Side-chain swaps in a nanobody against a HAD domain-containing protein

The surface this nanobody covers is a patch of helices and loops on a HAD domain-containing protein from Betaproteobacteria, with a mix of hydrophobic, polar and charged side chains. None of these binders was made or tested; all structures and binding effects are computed.

Target sequence: MAIINARDLVLFTDFDGVLHPADEPALDSAGRLLANERLFAWLPILVGILERYPEVRIVVSSDWRRLLDDENLRQVLGPLGSRFAGIVETWGASRADEILAEVRRRKLTHWLAVDDHPSVLAASRLDTRFIPCPPDAGLSAPAVQAMLRKRLTEILEAVIRSSDNYPKADNSV

Starting nanobody: QVQLVESGGGLVQVGGSLRLSCVVSGSVYILLNIGWYRQAPGKRREMVADIDLFGSANYAGSVKGRFTISRDNAKKTSYLQMNNVKPEDTGVYYCRLIFLGTYWGQGTQVTVSS

This is the structural model for those sequences.
């Protein structure tokens, strides 16, 4: 189902601390989601950023993937639902490890991850494909938006250069 | 512009059943929390039922076991199945949506007759 072409970029997308503040989801004593007008408040920012990049596919790395099935995850992504390419299915010691394992499992060449998890912050110091978010600002932070736009542009340009160099062999790259 | 339109209200006999619908339209792509409130004449508007994004429902004690809330995300619709209705269920039933703000419908009248 989730076909990812060689020119596509996978954006591993966290929810809490990325699309809304990390502490905004709250549950009552019976485990039900409390009414919260701020959940997914920053999704329109991601919609705007990705408007110029039809190649971007979304793989959900959020813990919400354990609460919602694929169809419901596609729906909560709103206008980005058509980009949905599955969930992180691999297990690891940390969020960053799980993402790297998923990269290996899918044999991904082009990817980024937006995430507020401390292991992503740590990994970002050695690997610029990890884009850490401040948990209280997420995608609303101008620095995060600027970095995401920069990384998307850099990867797209590299994909174009690779295709131009090997036109007959590029049906797969 | 977000709009909520309730339907399905009317006259129902004590012990009978009625199904209310709330259709959400406009620039809404997530029904974070959708629910039903009611207001009897001279009373404050009170919660009847709501259902969160995860499908988990909450009910007022006075309707638990008799009413069932559900949602259809693809149709942007919530349903309230009212069974074994009582005279105290009489009132105007309002749909409420949480999505980047709080929105209310115009209401639909439910009247329970003996």
């Amino acid at each position: 189902m989730a076909i990812i072409n060689a020119r596509d970029l996978v954006l591993f997308t966290d929810f809490d601390g990325v699309l809304h503040p990390a502490d905004e989801p709250a549950l009552d004593s019976a485990g039900r989601l409390l009414a919260n007008e701020r959940l997914f408040a920053w999704l329109p920012i991601l919609v705007g950023i990705l408007e110029r990049y039809p190649e971007v596919r979304i793989v959900v790395s959020s813990d919400w993937r354990r609460l919602l099935d694929d169809e419901n995850l596609r729906q909560v992504l709103g206008p980005l639902g058509s980009r949905f390419a599955g969930i992180v299915e691999t297990w690891g010691a940390s969020r960053a490890d799980e993402i790297l394992a998923e990269v290996r499992r899918r044999k991904l060449t082009h990817w980024l991850a937006v995430d507020d998890h401390p292991s992503v912050l740590a990994a970002s110091r050695l690997d610029t494909r990890f884009i850490p978010c401040p948990p209280d600002a997420g995608l609303s932070a101008p620095a995060v938006q600027a970095m995401l736009r920069k990384r998307l542009t850099e990867i797209l340009e590299a994909v174009i250069r690779s295709s131009d160099n090997y036109p007959k062999a590029d049906n797969s790259v | 512009q977000v709009q909520l339109v309730e339907s399905g209200g009317g006259l129902v006999q004590v012990g009978g059943s009625l199904r209310l619908s709330c259709v959400v339209s406009g620039s809404v792509y997530i029904l974070l929390n959708i629910g039903w409130y009611r207001q009897a004449p001279g009373k404050r508007r009170e919660m009847v039922a709501d259902i969160d994004l995860f499908g988990s429902a909450n009910y007022a004690g006075s309707v638990k076991g008799r009413f069932t809330i559900s949602r259809d995300n693809a149709k942007k619709t919530s349903y309230l199945q009212m069974n074994n209705v009582k005279p105290e269920d009489t009132g105007v039933y309002y749909c409420r949506l949480i999505f980047l703000g709080t929105y209310w419908g115009q209401g639909t009248q439910v009247t329970v007759s003996s």

Residues are numbered sequentially along each chain, not by an antibody scheme. Every swap is in one of the binder's three recognition loops, CDR1 to CDR3. Each mutant is built from, and compared with, the current lead, meaning the best design so far.

What does Leu100→Ala do in CDR3? The starting nanobody has no reliably modelled position on the target, so the leucine's contacts are unknown. Predicted binding stays about the same, and the swap is not kept. With the smaller side chain the binder still cannot be placed, leaving little to learn about this position.

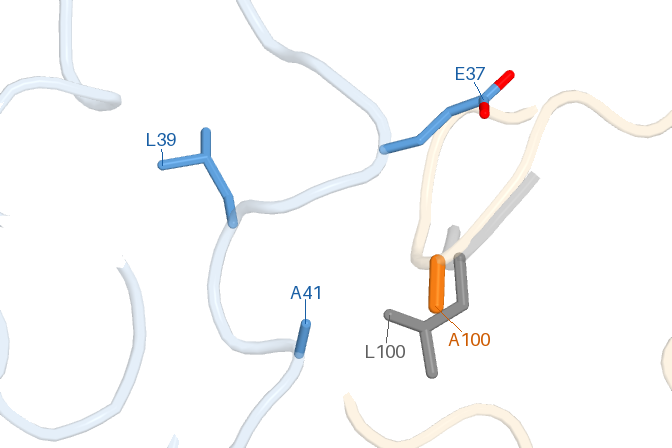
Leu100→Ala, with the old side chain gray, the new one orange, and target Glu37, Leu39 and Ala41 blue. The close-ups each come from a single predicted structure, whose polar contacts are dashed; the text goes by what most predictions agree on, which may be fewer bonds.

How do Ile30→Phe, Leu31→Glu and Asn33→Gly fare together in CDR1? Again, the old residues have no known partners. The trio is predicted to weaken binding, so the start remains the current lead. It adds bulk, charge and flexibility at once, and without a dependable structure no single swap can be blamed.

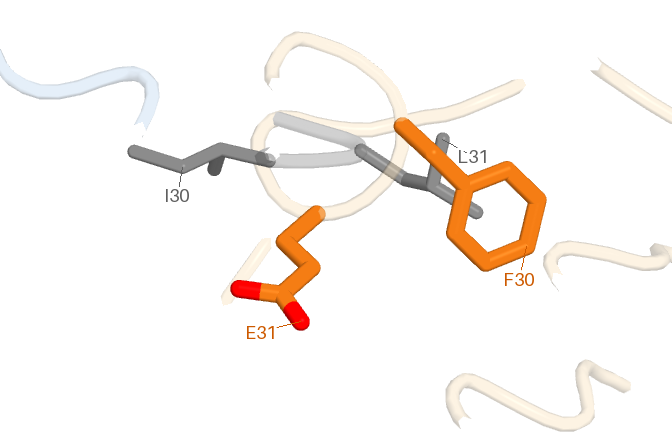
Ile30→Phe and Leu31→Glu, with the old binder laid onto the new pose and no target residue near enough to draw.

What about Ile30→Val and Asn33→Ile in CDR1 with Phe99→Tyr in CDR3, all at positions without established contacts? The result is a predicted gain, and this mutant becomes the current lead. The binder now has a defined position: its Ile33 rests against target Leu33 and Ala35, its Val30 grazes target Gln75 and Gly78, and its Tyr99 just reaches target Pro44. Trading a polar amide for a hydrocarbon plausibly suits that nonpolar stretch of target loop, but the credit belongs to the swaps as a group.

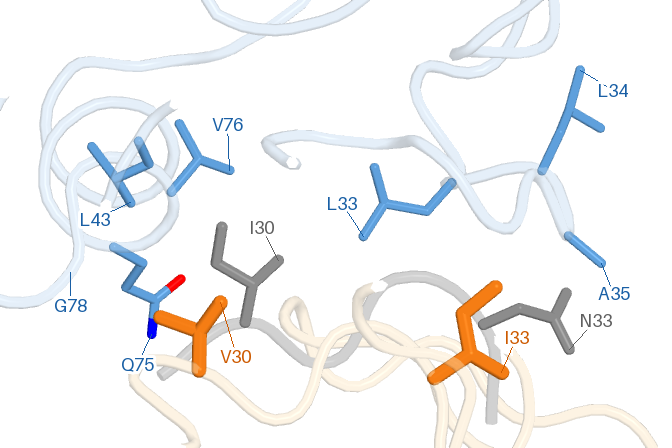
Asn33→Ile and Ile30→Val, shown with target Leu33, Ala35, Gln75, Val76 and Gly78.

What follows from Gly101→Tyr in CDR3, where the glycine's backbone hydrogen-bonds to the backbone of target Glu37? Predicted binding hardly moves, and glycine stays. The tyrosine only brushes target Pro44. CDR1 picks up contacts around target Gln75, Val76 and Gly78 while CDR2 gives some up, so the changes may cancel.

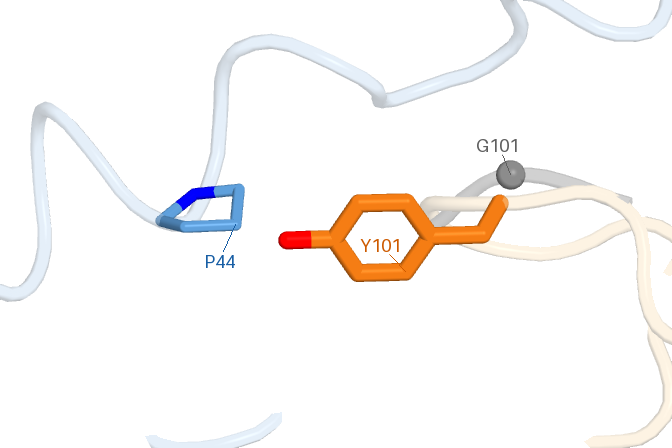
Gly101→Tyr near target Pro44, with the old binder laid onto the new pose.

How does Gly101→Val compare, replacing the same backbone partner of target Glu37? It brings a large predicted loss, and the binder can no longer be placed with confidence. Since tyrosine is tolerated, size alone is an unlikely cause. Valine branches right beside the backbone and may obstruct the shape this loop needs.

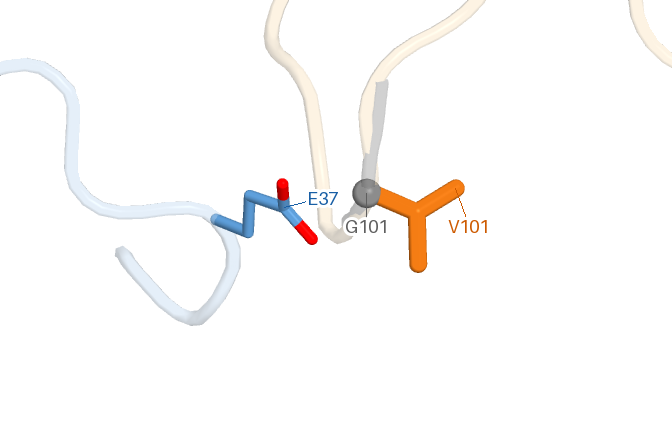
Gly101→Val near target Glu37, with the mutant laid onto the earlier design's pose.

In CDR2, binder Leu53 lies against target Gln75 and Val76; what happens with Leu53→Tyr? Binding is predicted to be essentially unchanged, and the current lead stands. The ring only skims target Asn72 and Gln75. Binder Arg96 gains a salt bridge to target Glu37, while binder Asp52 loses its hydrogen bond to target Leu33, among other changes that seem to offset one another.

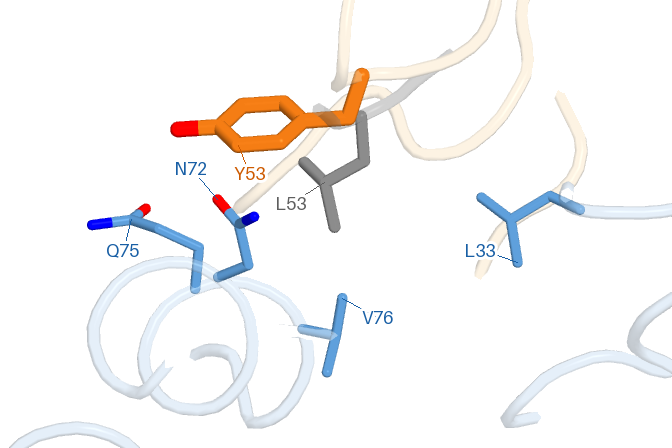
Leu53→Tyr among target Leu33, Asn72, Gln75 and Val76.

What is the effect of Asp52→Phe in CDR2? The aspartate touches target Leu33 and hydrogen-bonds to its backbone. The swap is predicted to boost binding and is carried forward. Phenylalanine still meets that leucine, and the binder shifts: its Tyr29 settles on target Gly78, its Val30 takes over target Gln75 and Val76 from its Leu53, and its Ile33 leaves target Leu33. An aromatic ring probably suits these hydrophobic surroundings better than a charge, which is costly to bury.

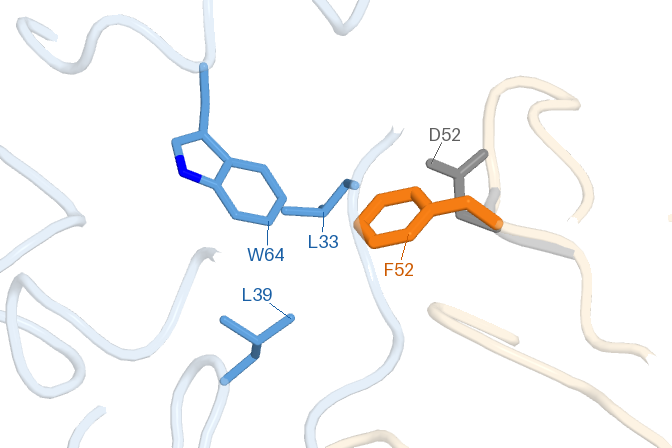
Asp52→Phe with target Leu33, Leu39 and Trp64, the old binder laid onto the new pose.

Binder Thr102 in CDR3 hydrogen-bonds to target Glu37; how does Thr102→Val fare? It is predicted to diminish binding sharply. Valine has nearly the same shape and still touches the glutamate, but carries a methyl where threonine has a hydroxyl. The likely cost is leaving the target's carboxylate beside a group that cannot donate a hydrogen bond.

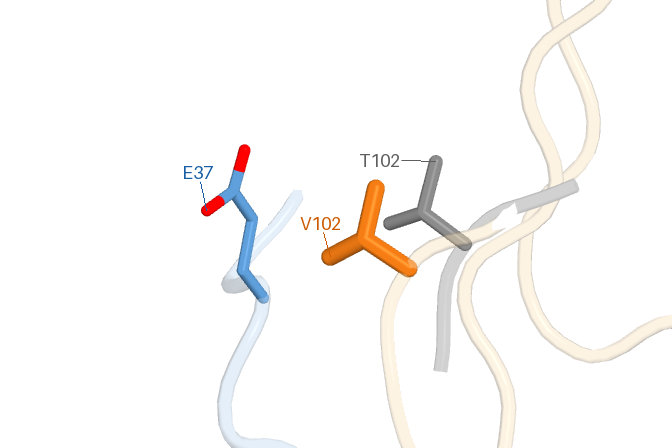
Thr102→Val beside target Glu37.

What comes of Tyr99→Phe, which restores the starting residue? In the current lead, this tyrosine leans on target Val76 and hydrogen-bonds to the backbone of target Val76 and Gly78. The predicted loss is large, and no reliable arrangement of the complex emerges. Only the hydroxyl has been removed, which suggests that its hydrogen bonds anchor CDR3 where the target helix gives way to a loop.

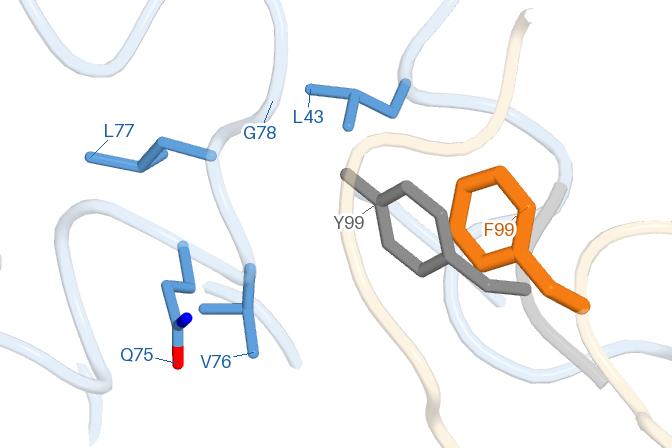
Tyr99→Phe with target Leu43, Gln75, Val76, Leu77 and Gly78.

And Val30→Phe, where the CDR1 valine nestles against target Gln75 and Val76? This is predicted to weaken binding greatly, leaving the binder's placement uncertain. The space against the helix may be too tight for a ring, which would also fit the earlier triple mutant containing phenylalanine here.

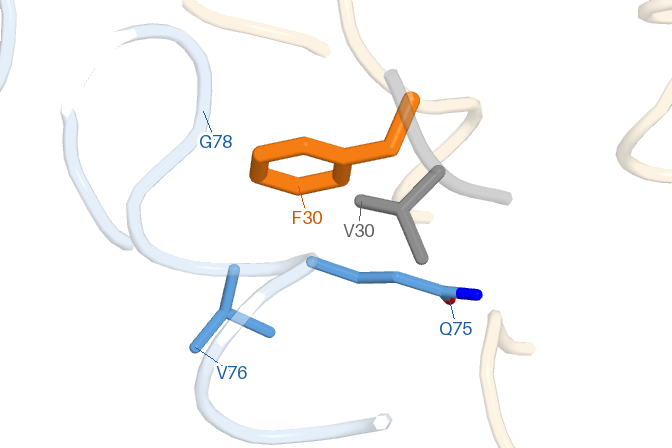
Val30→Phe beside target Gln75, Val76 and Gly78.

What does Leu53→Ile do, now that the leucine rests on target Asn72? It is predicted to strengthen binding, and the mutant becomes the current lead. Isoleucine keeps that contact and adds target Leu68. Binder Leu32 and Phe54 now reach target Trp64, and binder Asn58 meets target Arg32, although binder Arg96 loses its salt bridge. Moving the branch point apparently improves the fit against this hydrophobic surface in a way that tyrosine, tried in an earlier lead, does not.

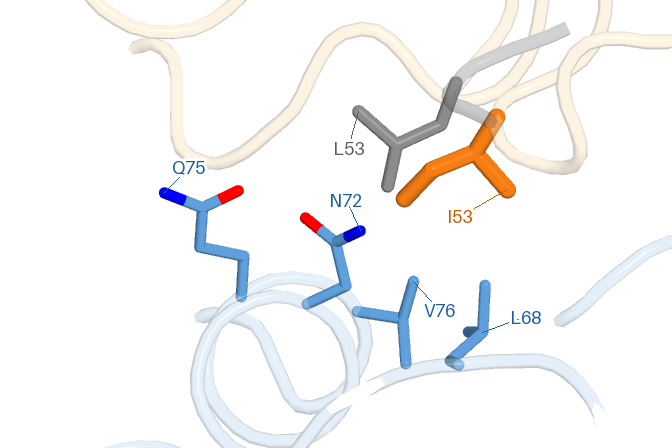
Leu53→Ile among target Leu68, Asn72, Gln75 and Val76.

What happens when Val30→Gln, Phe52→Asp and Leu100→Gly are combined? The valine touches target Gln75 and Val76, the phenylalanine target Leu33, Leu34 and Leu39, and the leucine target Phe40, Leu43 and Pro44. The outcome is a predicted loss. The binder shifts, and the new residues hydrogen-bond to the target backbone at Val76, Leu33 and Leu39, respectively. Those bonds seem not to repay the lost hydrophobic packing, though the swaps' separate effects cannot be untangled here.

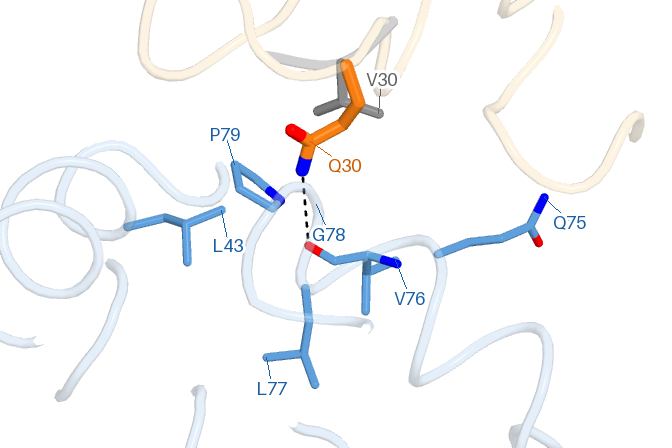
Val30→Gln with target Leu43, Gln75, Val76 and Gly78, the old binder laid onto the new pose.

How does binding respond to Tyr59→Met in CDR2? The tyrosine's backbone hydrogen-bonds to target Arg32. The swap is predicted to diminish binding. Methionine makes only glancing contact with the arginine, and the bond is gone. Because the backbone atoms are the same, the tyrosine side chain may act indirectly, holding this segment in position.

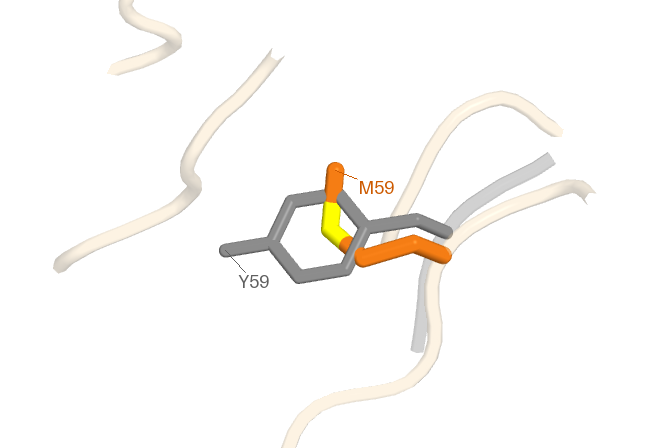
Tyr59→Met, with no target residue close enough to be drawn.

What if that backbone partner of target Arg32 instead takes the swap Tyr59→Trp? A predicted loss follows here too. Tryptophan finds no lasting contact, while binder Ile98 parts from target Ala35 and binder Tyr99 from target Phe40. Being aromatic appears insufficient, though the contacts do not explain why tyrosine is preferred.

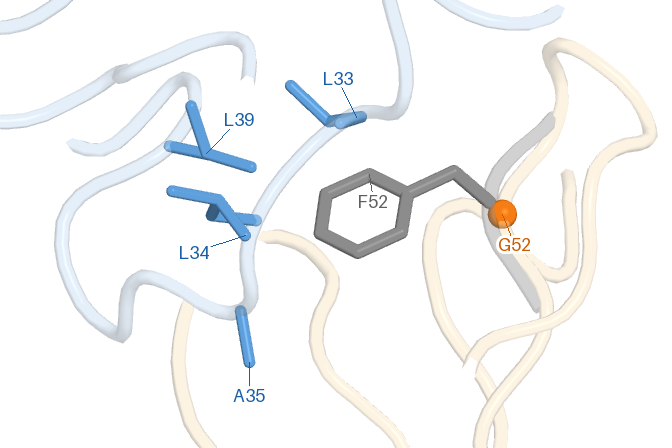
Tyr59→Trp, with no target residue within drawing range.

What is the result of Phe52→Gly, where the ring lies against target Leu33, Leu34 and Leu39? It is predicted to weaken binding severely. Glycine has no steady hold on the target, and hydrogen bonds from binder Asn58, Tyr59 and Thr102 disappear, despite some new contacts elsewhere. The ring probably both fills a hydrophobic space and keeps the surrounding interface aligned.

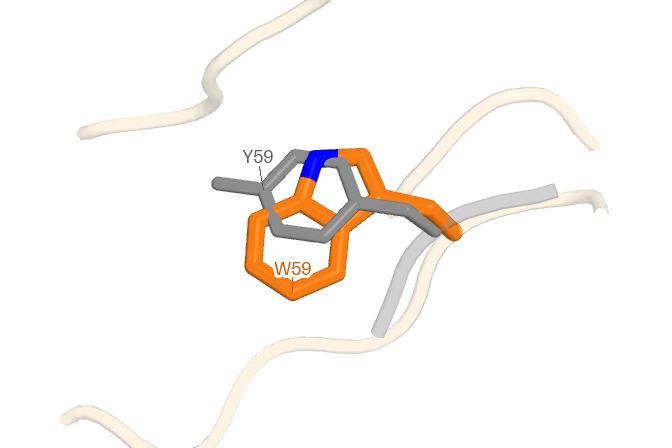
Phe52→Gly with target Leu33, Leu34, Ala35 and Leu39.

How does Phe52→Met fare against the same cluster of target leucines? It also gives a large predicted loss. Methionine retains only target Leu33. CDR3 gains backbone hydrogen bonds to target Leu39, but binder Ile53 and Phe54 lose target Leu68 and Trp64, respectively. A flexible hydrophobic chain seems a poor substitute for a broad, rigid ring.

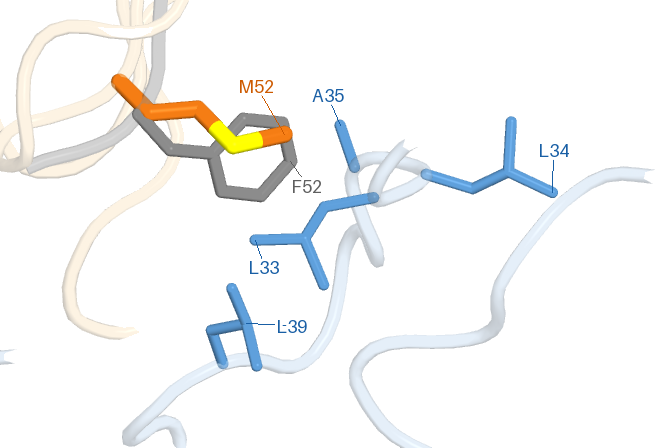
Phe52→Met with target Leu33, Leu34, Ala35 and Leu39.

The best design overall carries Ile30→Val, Asn33→Ile, Asp52→Phe, Leu53→Ile and Phe99→Tyr. It shows a large predicted gain over the start, and its interface is modelled with confidence.

Final nanobody: QVQLVESGGGLVQVGGSLRLSCVVSGSVYVLLIIGWYRQAPGKRREMVADIFIFGSANYAGSVKGRFTISRDNAKKTSYLQMNNVKPEDTGVYYCRLIYLGTYWGQGTQVTVSS

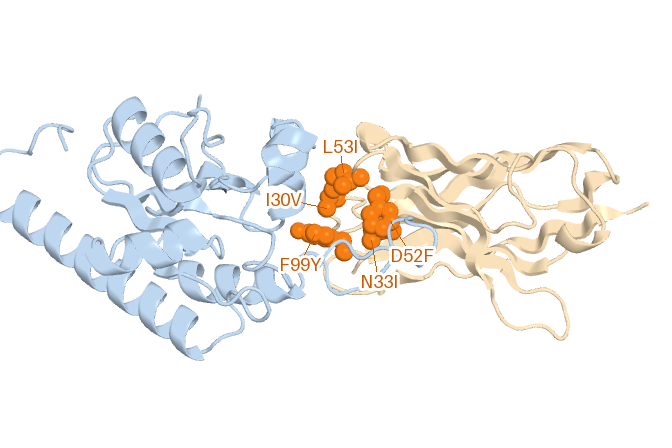
The whole final complex, with the target pale blue, the binder pale orange, and side chains that differ from the start as orange spheres.

Against this target, the predictions favor closely fitted hydrophobic side chains backed by specific hydrogen bonds. In the binder, they favor phenylalanine at 52 for the target's loop leucines, isoleucine at 53 for target Leu68 and Asn72, and compact valine at 30 for target Gln75 and Val76. Hydroxyls are preferred at binder Tyr99, facing the target backbone, and Thr102, facing target Glu37. Binder Tyr59 is also best retained. Binder Leu32, Ile33, Phe54 and Leu100 add hydrophobic contact, though their individual worth is not established.

The predictions argue against removing either hydroxyl, placing phenylalanine at 30 or valine at 101, or replacing the ring at 52 with a charged, tiny or flexible residue. On this surface, extra hydrogen bonds bought at the expense of hydrophobic packing are not expected to pay off.